Interviewer: The target is a cupin from Kibdelosporangium aridum, with this sequence: MIVVENARMAETPNAVLASLATPSLGSKDLSTWRVSMQEGAQGPVHAIDREQVWVTLAGTVEFIADGSAKLVRTGQAAILPAGEVRQVRVVDGPVEALVCMSVGGFASVPGSDARHPLPWAE

The starting binder is a nanobody, numbered sequentially rather than by an antibody scheme: QVQLQESGGGLVQAGGSLRLSCAASGNINSSMTMGWYRQAPGKEREFVAGIEDGKTYPADSVKGRFTISRDNAKNTVYLQMNSLKPEDTAVYYCAAIDLKKWIQYWGQGTQVTVSS

Folding the sequences together gives this model.
């Protein structure tokens, strides 16, 4: 068994991401990272080609998918199906969340077949 | 650092046509995905059509009726809307997505109203 001593940090305009256990850090099957988002932050509309599990550790986010919006409050988890177009936004920040998925996932914008890497998952 | 301004909305009869424009300024480039979204009263915002690297991706609900295009010289994206139906009534938003930086920019929206 491996203890990952230090998270690999990344930033986007809307989040700080801490890679916890990913292939580059020694995992084989799962990628896990922590997401920190401030009040008012929102991510882009996108899809991922792997199922993701989002666990809210602090604050509340809303996921918007296919005409529906659902809150994910502290202590709750969201199952984000592979291929589903979604967007996350903070509704009660600051937010801390844990995200996991199987290794090798890529992001896309609605309708596009172009694949974009997820550096924090690698 | 990307600003998006929509224009061309208005009132139109069912079966009619409208052309929406979205002027982009700032650090925009041709490889960013540009797109149109809409939000009808009481509903969540939904994807309408996108363009990335010259390829177009209309949503199934508008395929055959709406056409997205881009003029890279003007940094402008267009949505040609034909055979409009009352259910197309919504605020239409332009968006630019950069999945390398993991950010999306939105315009302020333009109202399209299709009367029966």
């Amino acid at each position: 068994m491996i203890v990952v001593e230090n998270a690999r940090m990344a930033e986007t305009p809307n989040a700080v991401l801490a890679s916890l256990a990913t292939p580059s850090l020694g995992s084989k099957d799962l990628s896990t990272w922590r997401v920190s988002m401030q009040e008012g932050a929102q991510g882009p509309v996108h899809a991922i080609d792997r199922e993701q599990v989002w666990v809210t550790l602090a604050g509340t986010v809303e996921f918007i998918a296919d005409g529906s919006a659902k809150l994910v409050r502290t202590g709750q988890a969201a199952i984000l199906p592979a291929g589903e177009v979604r967007q996350v936004r903070v509704v009660d920040g600051p937010v801390e969340a844990l995200v996991c998925m199987s290794v090798g996932g890529f992001a896309s914008v609605p309708g596009s077949d172009a694949r974009h890497p997820l550096p924090w998952a690698e | 650092q990307v600003q998006l301004q929509e224009s061309g909305g208005g009132l139109v009869q069912a079966g009619g046509s409208l052309r929406l424009s979205c002027a982009a300024s700032g650090n925009i480039n041709s490889s960013m995905t540009m797109g149109w979204y809409r939000q009808a009263p009481g509903k969540e915002r939904e994807f309408v059509a996108g363009i990335e690297d010259g390829k177009t991706y209309p949503a199934d609900s508008v395929k055959g009726r709406f056409t997205i295009s881009r003029d890279n010289a003007k940094n402008t994206v267009y949505l040609q809307m034909n055979s409009l139906k009352p259910e197309d009534t919504a605020v239409y938003y332009c968006a630019a997505i950069d999945l390398k930086k993991w950010i999306q920019y939105w315009g302020q929206g333009t109202q399209v109203t299709v009367s029966s």

How does it sit?

Designer: Mostly against the target's loops. In the binder's CDR3, Trp102 lies among target Thr12, Pro44, His46, Ala107, Leu118 and Trp120, while Gln104 hydrogen-bonds to the backbone of target Val45. Binder Thr33, Ile97 and Leu99 gather around target Val109, and CDR2 meets the stretch from Gly111 to His116. The framework adds contact, including binder Tyr37 and Trp106 against target Val45. These structures and all the binding effects, however plausible, are computed rather than measured.

Interviewer: What is the net effect on binding of replacing the binder's Leu99 with Gly, Trp102 with Phe and Ile103 with Arg?

Designer: A large predicted loss. Gly99 gives up leucine's packing against target Pro44, Ala107 and Ser108, and the smaller Phe102 misses target His46 and Leu118. Arg103 still meets target Pro13. Lost nonpolar contact is a plausible cause, and the start remains the working design.

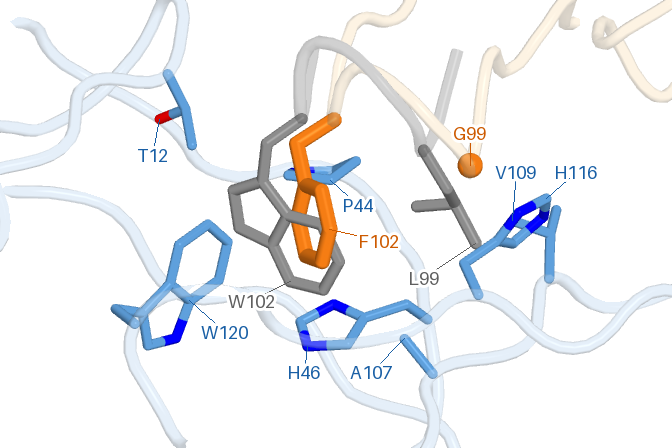
Binder Trp102 to Phe and Leu99 to Gly near target Pro44, His46 and Val109, with old side chains gray, new ones orange and target residues blue. Only one of the repeated predictions is pictured each time, with dashes for its possible hydrogen bonds; only those that persist from model to model count as bonds in the text.

Interviewer: How do Ile97 to Leu, Leu99 to Val and Ile103 to Thr change affinity?

Designer: They probably leave it unchanged in the model. The shorter Val99 keeps only target His116, but Leu97 now reaches target Pro44 as well as Val109, perhaps compensating. Thr103 stays against target Pro13.

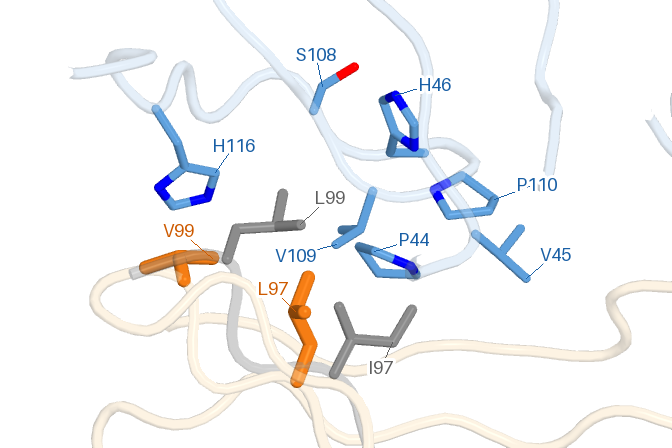
Binder Leu99 to Val and Ile97 to Leu near target Pro44, Val109 and His116.

Interviewer: Suppose someone swaps Ile97 to Val, Ile103 to Val and Gln104 to Arg. An upgrade?

Designer: No, a steep predicted downgrade, with no reliable docking to inspect. The valines only trim side chains beside target Val109 and Pro13. I suspect the long, charged Arg104 more, since it replaces the glutamine bonded to target Val45.

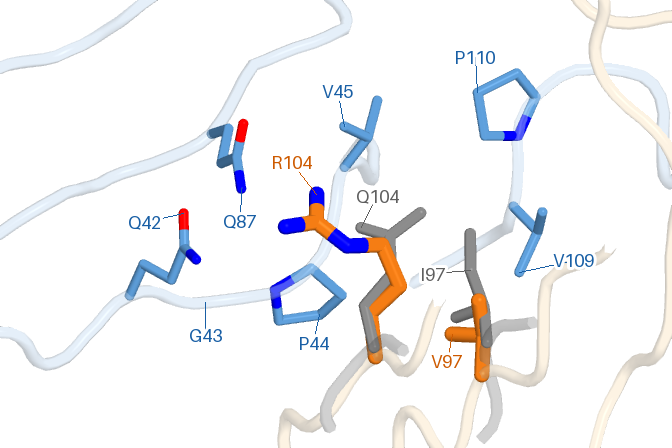
Binder Gln104 to Arg and Ile97 to Val near target Pro44, Val45 and Val109.

Interviewer: What is the net effect of Leu99 to Phe, Trp102 to Phe and Ile103 to Thr?

Designer: A large loss in predicted binding. Phe99 reaches target His46, while Phe102 loses that residue, Thr12, Ala107 and Leu118, settling toward target Met37 and Val88. Thr103 only grazes the target. The two phenyl rings apparently cannot reproduce the fit of leucine and tryptophan.

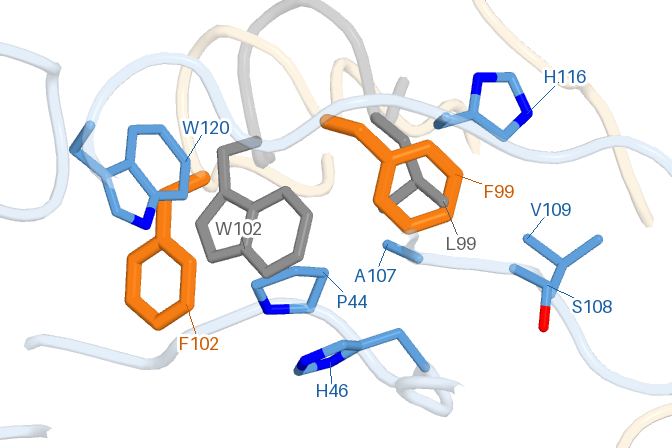
Binder Trp102 to Phe and Leu99 to Phe near target His46, Ala107 and Trp120.

Interviewer: What do Ile97 to Thr, Leu99 to Asn and Ile103 to Val do to affinity?

Designer: Predicted affinity stays about level. Thr97 and Val103 keep their target partners, Val109 and Pro13. Asn99 trades leucine's broad packing for a hydrogen bond to target His116, which binder Glu52 lets go. Binder Tyr57 gains a bond to target Asp113, so gains and losses may cancel.

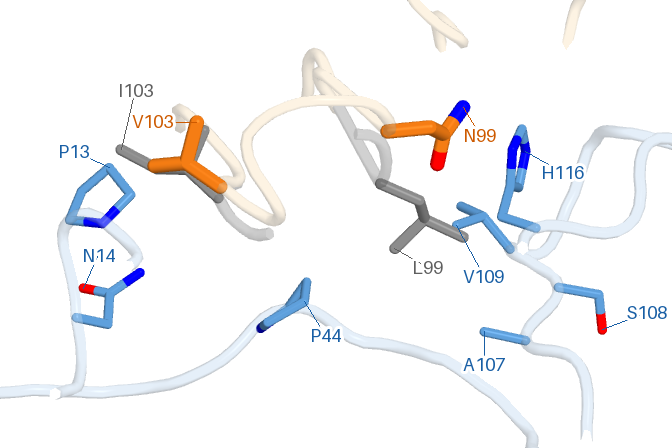
Binder Leu99 to Asn and Ile103 to Val near target Pro13, Val109 and His116.

Interviewer: Would Tyr57 to Trp, Ile97 to Tyr and Leu99 to Trp be an upgrade?

Designer: No, a major downgrade in the prediction. Trp57 keeps target Gly111 and Ser112, Tyr97 adds target Pro44, and Trp99 reaches target His46 and hydrogen-bonds to His116. These contacts don't explain the loss, though so much aromatic bulk could strain the fit.

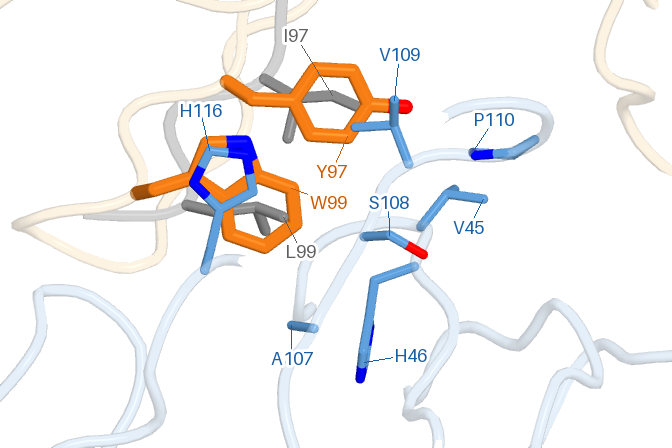
Binder Leu99 to Trp and Ile97 to Tyr near target His46, Val109 and His116.

Interviewer: What is the net effect of Glu52 to Ser alone?

Designer: A large predicted loss. Glutamate hydrogen-bonds to target Ser112 and His116, whereas serine reaches only Ser112. The binder also shifts, and its Trp102 loses target Leu118. A longer side chain in this CDR2 position may help hold the orientation.

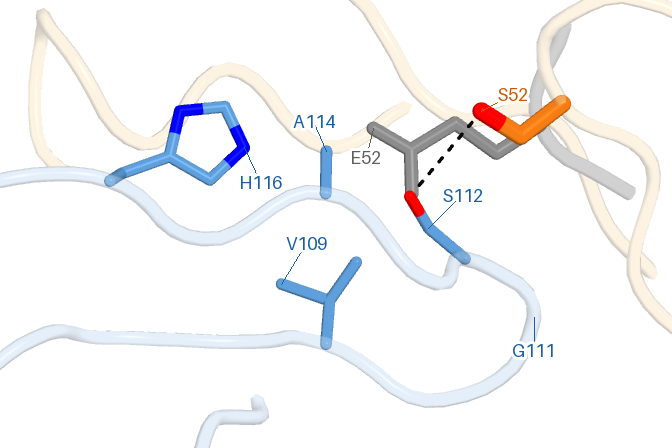
Binder Glu52 to Ser near target Ser112 and His116.

Interviewer: How do Tyr57 to Glu, Leu99 to Pro and Ile103 to Pro change affinity?

Designer: They are expected to lower it sharply, and the model cannot place the binder with confidence. Prolines restrict the backbone and could distort CDR3, while Glu57 would bring negative charge near target Asp113. Either explanation is conjecture.

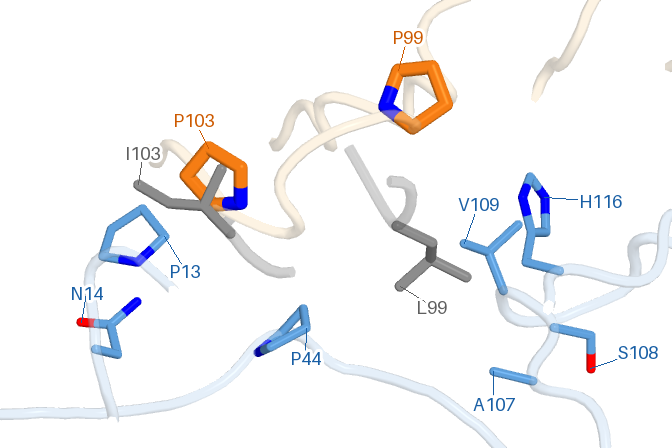
Binder Leu99 to Pro and Ile103 to Pro, laid onto the earlier pose near target Pro13 and Val109.

Interviewer: Suppose we take Glu52 to Lys, Tyr57 to Arg and Leu99 to Gly. Is that an upgrade?

Designer: No, the prediction is more of a wash. Lys52 touches target Ser112 without glutamate's hydrogen bonds, Gly99 makes almost no contact, and binder Gln104 loses target Val45. Arg57, however, forms a salt bridge with target Asp113, which may offset those losses. Evidently Leu99 is dispensable in some settings.

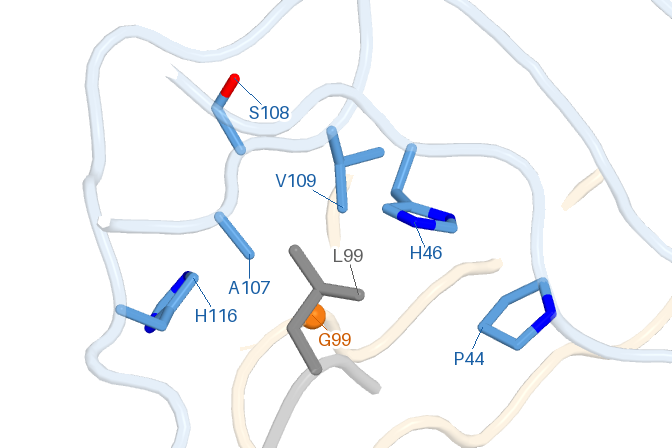
Binder Leu99 to Gly near target Pro44, Val109 and His116.

Interviewer: What is the net effect of Tyr57 to Val, Leu99 to Ile and Ile103 to Met?

Designer: No net effect is predicted. Val57 keeps target Gly111 but loses Ser112, Ile99 retains only target Val109 and His116, and Met103 stays on target Pro13. Binder Thr33 picks up target Gly111 and Ser112, possibly making up the difference.

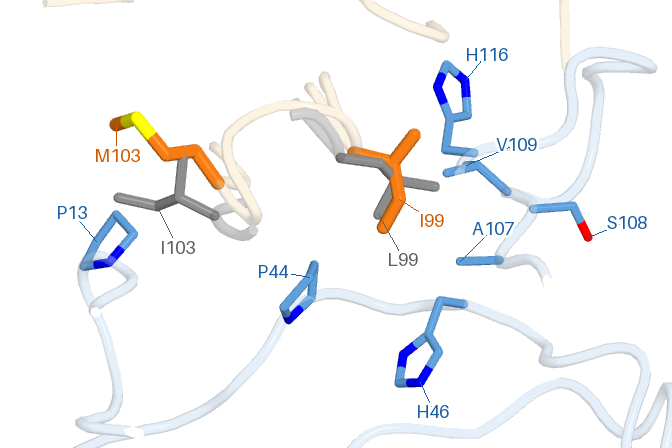
Binder Leu99 to Ile and Ile103 to Met near target Pro13, Val109 and His116.

Interviewer: How does affinity respond to Thr33 to Leu, Tyr57 to Lys and Trp102 to Tyr?

Designer: It probably falls, according to the model. In CDR1, Leu33 adds target Ser112, and Lys57 pairs with target Asp113. But Tyr102 loses target Thr12, His46, Ala107 and Leu118. Giving up tryptophan's broad double ring may cost more than the salt bridge returns.

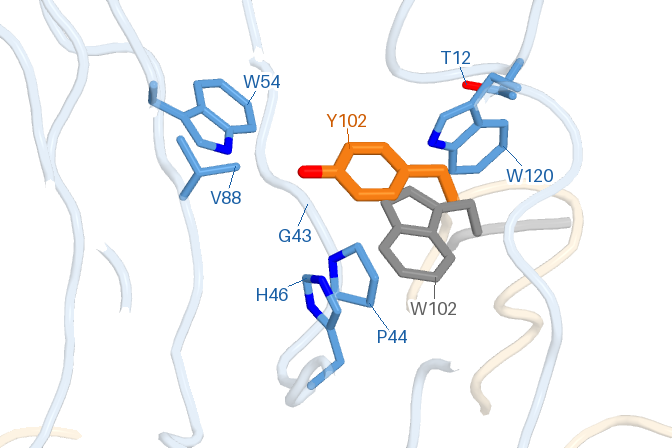
Binder Trp102 to Tyr near target Thr12, Pro44, His46 and Trp120.

Interviewer: Would swapping Leu99 to Gln, Ile103 to Phe and Gln104 to Leu be an upgrade?

Designer: No, a severe predicted downgrade, without a trustworthy bound structure. Leucine's side chain cannot hydrogen-bond to target Val45 as Gln104 does. That is one candidate, although a polar Gln99 or bulky Phe103 could contribute.

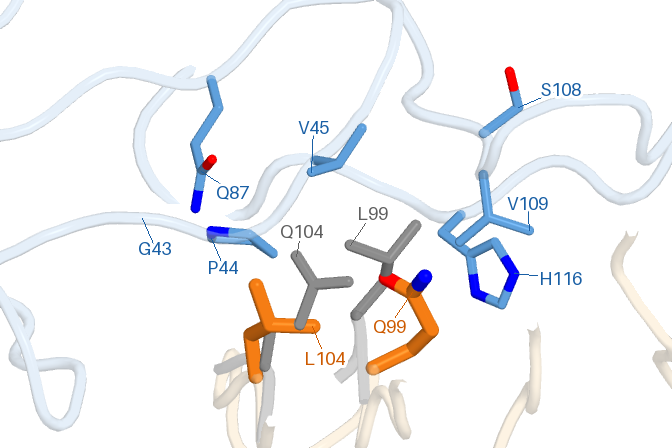
Binder Leu99 to Gln and Gln104 to Leu, laid onto the earlier pose near target Val45 and Val109.

Interviewer: What is the net effect of Glu52 to Ser, Leu99 to Met and Trp102 to Leu?

Designer: A net loss in predicted binding. Ser52 touches target Ser112 without a hydrogen bond, and Met99 keeps just target Val109 and His116. Leu102 holds target Thr12 and Trp120 but loses the rest of tryptophan's packing. A new salt bridge from binder Lys55 to target Asp113 may soften the damage.

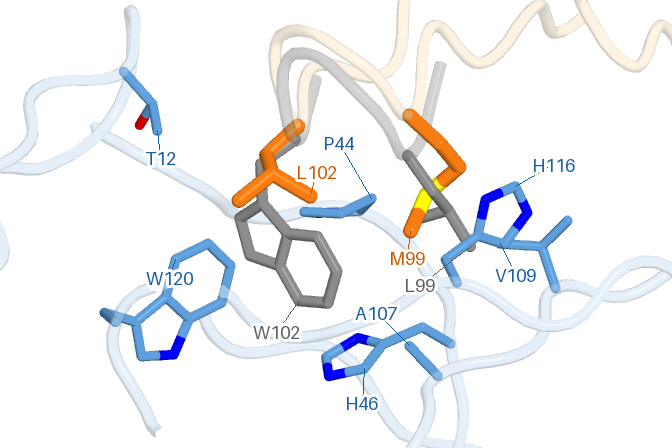
Binder Trp102 to Leu and Leu99 to Met near target Thr12, His116 and Trp120.

Interviewer: How do Thr33 to Ser, Tyr57 to Ile and Trp102 to Leu change affinity?

Designer: They lower the predicted affinity. Ile57 adds target Asp113, but Ser33 only brushes target Val109, and Leu102 again seems too small for its site. Binder Tyr37 and Trp106 also come away from target Val45. Nothing so far is carried forward.

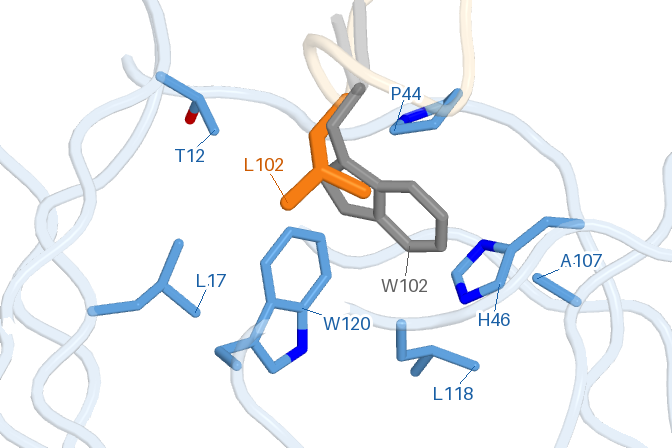
Binder Trp102 to Leu near target Thr12, His46, Leu118 and Trp120.

Interviewer: Suppose the only replacement is Ile97 to Thr. An upgrade?

Designer: Yes, a predicted upgrade, and it becomes the working design. Threonine still rests against target Val109. Elsewhere, binder Thr33 gains target Gly111 and Ser112, and binder Phe47 gains Gly111. The smaller side chain may let this target loop settle closer, though its earlier appearance with other replacements brings no gain. Binder Glu52 loses its bond to target His116, so that bond alone is unlikely to explain the cost of Ser52.

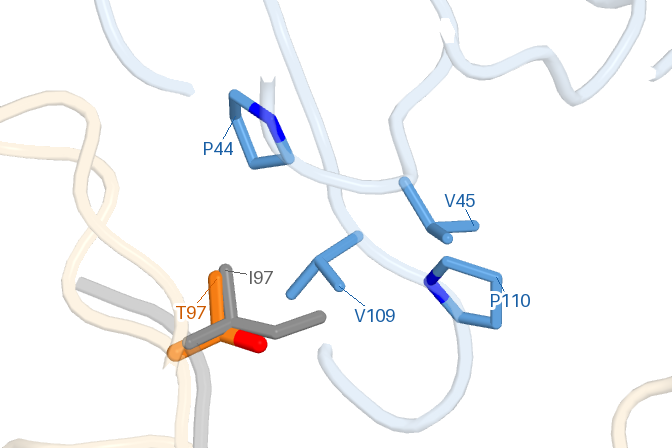
Binder Ile97 to Thr near target Pro44, Val45, Val109 and Pro110.

Interviewer: From that design, what is the net effect of Gly50 to Ser, Tyr57 to His and Gln104 to Tyr?

Designer: A large predicted loss, with no dependable placement. Ser50 adds a side chain close to target Gly111, and His57 removes a tyrosine now hydrogen-bonded to target Asp113. This is also the third step in which replacing Gln104 accompanies an uncertain docking, though never as the sole change.

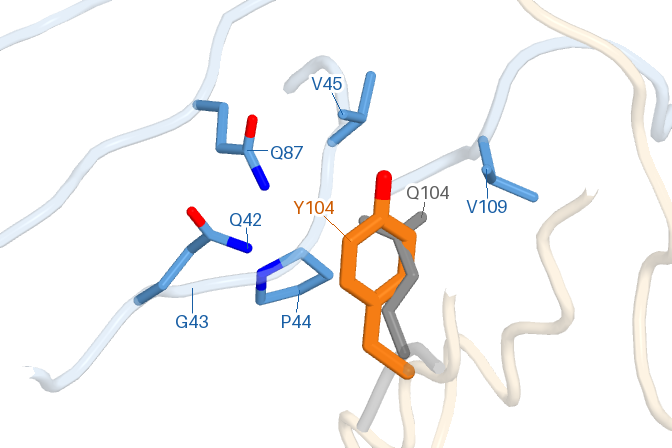
Binder Gln104 to Tyr, laid onto the earlier pose near target Pro44, Val45 and Gln87.

Interviewer: How do Tyr57 to Arg, Leu99 to Met and Ile103 to Val change affinity?

Designer: They probably raise it in the model, and all three join the working design. Arg57 turns the hydrogen bond with target Asp113 into a salt bridge while keeping Gly111 and Ser112. Flexible Met99 retains target Pro44, Val109 and His116, and Val103 keeps target Pro13. The charge pair is an appealing explanation, but this step doesn't isolate it.

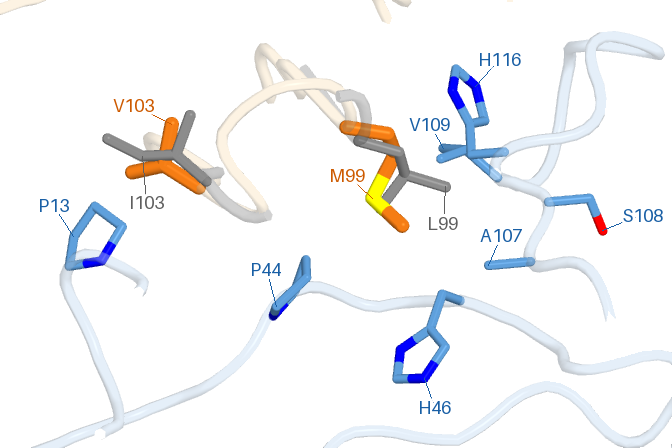
Binder Leu99 to Met and Ile103 to Val near target Pro13, Pro44, Val109 and His116.

Interviewer: Would Lys101 to Glu be an upgrade?

Designer: No, a predicted wash, so the working design stands. Both side chains only skim target Thr12 and Pro13. At this edge of the interface, reversing the charge seems to matter little.

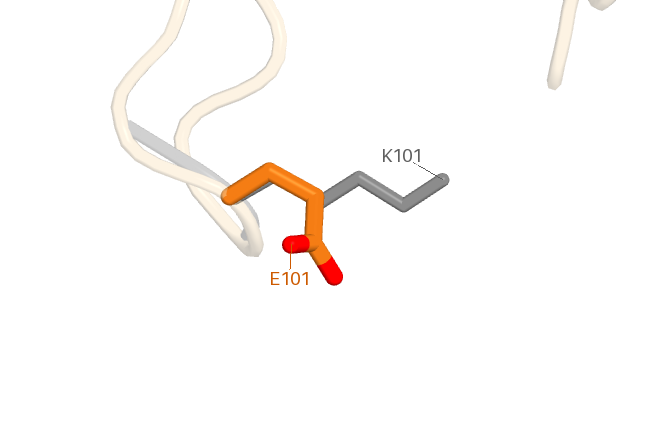
Binder Lys101 to Glu, with no target residue close enough to be drawn.

Interviewer: What is the net effect of Thr33 to Ile, Glu52 to His and Lys101 to Glu?

Designer: A net gain in predicted binding, and all three are kept. Ile33 offers more nonpolar surface to the same target residues, Val109 and Ser112. His52 preserves the hydrogen bond to Ser112, and Glu101 now rests on target Pro13. Because Glu101 alone is neutral, Ile33 or His52 is the likelier source. The gain comes despite binder Arg45 lying near the like charge of target Arg89.

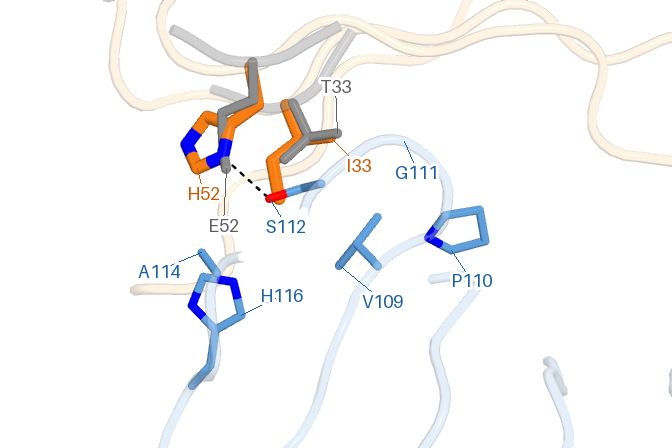
Binder Thr33 to Ile and Glu52 to His near target Val109, Ser112 and His116.

Interviewer: Which design comes out best overall?

Designer: That one, with a confidently modelled interface and far better predicted binding than the start. It carries Ile33, His52, Arg57, Thr97, Met99, Glu101 and Val103, and reads: QVQLQESGGGLVQAGGSLRLSCAASGNINSSMIMGWYRQAPGKEREFVAGIHDGKTRPADSVKGRFTISRDNAKNTVYLQMNSLKPEDTAVYYCAATDMKEWVQYWGQGTQVTVSS

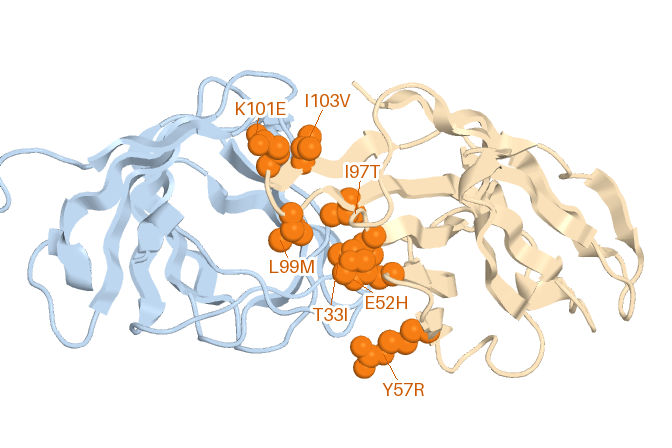
The whole final complex, with the target pale blue, the binder pale orange and side chains that differ from the start as orange spheres.

Interviewer: What does this target want from a binder?

Designer: The predictions favor keeping binder Trp102 between target Pro44, His46 and Trp120, and binder Gln104 against the backbone of target Val45, with framework Tyr37 and Trp106 alongside. Every variant replacing Trp102 or Gln104 fares worse, though always with other changes.

Around target Val109, they favor a small threonine at binder position 97 and, less certainly, moderate nonpolar side chains at 33 and 99. In CDR2, they favor histidine at 52 to bond with target Ser112, and arginine at 57 opposite target Asp113. Positions 101 and 103, beside target Pro13, look more forgiving.

Avoid serine at 52 and smaller residues at 102, and be wary of aromatics at 97 or 99 and prolines in CDR3. Extra contacts alone do not guarantee better predicted binding.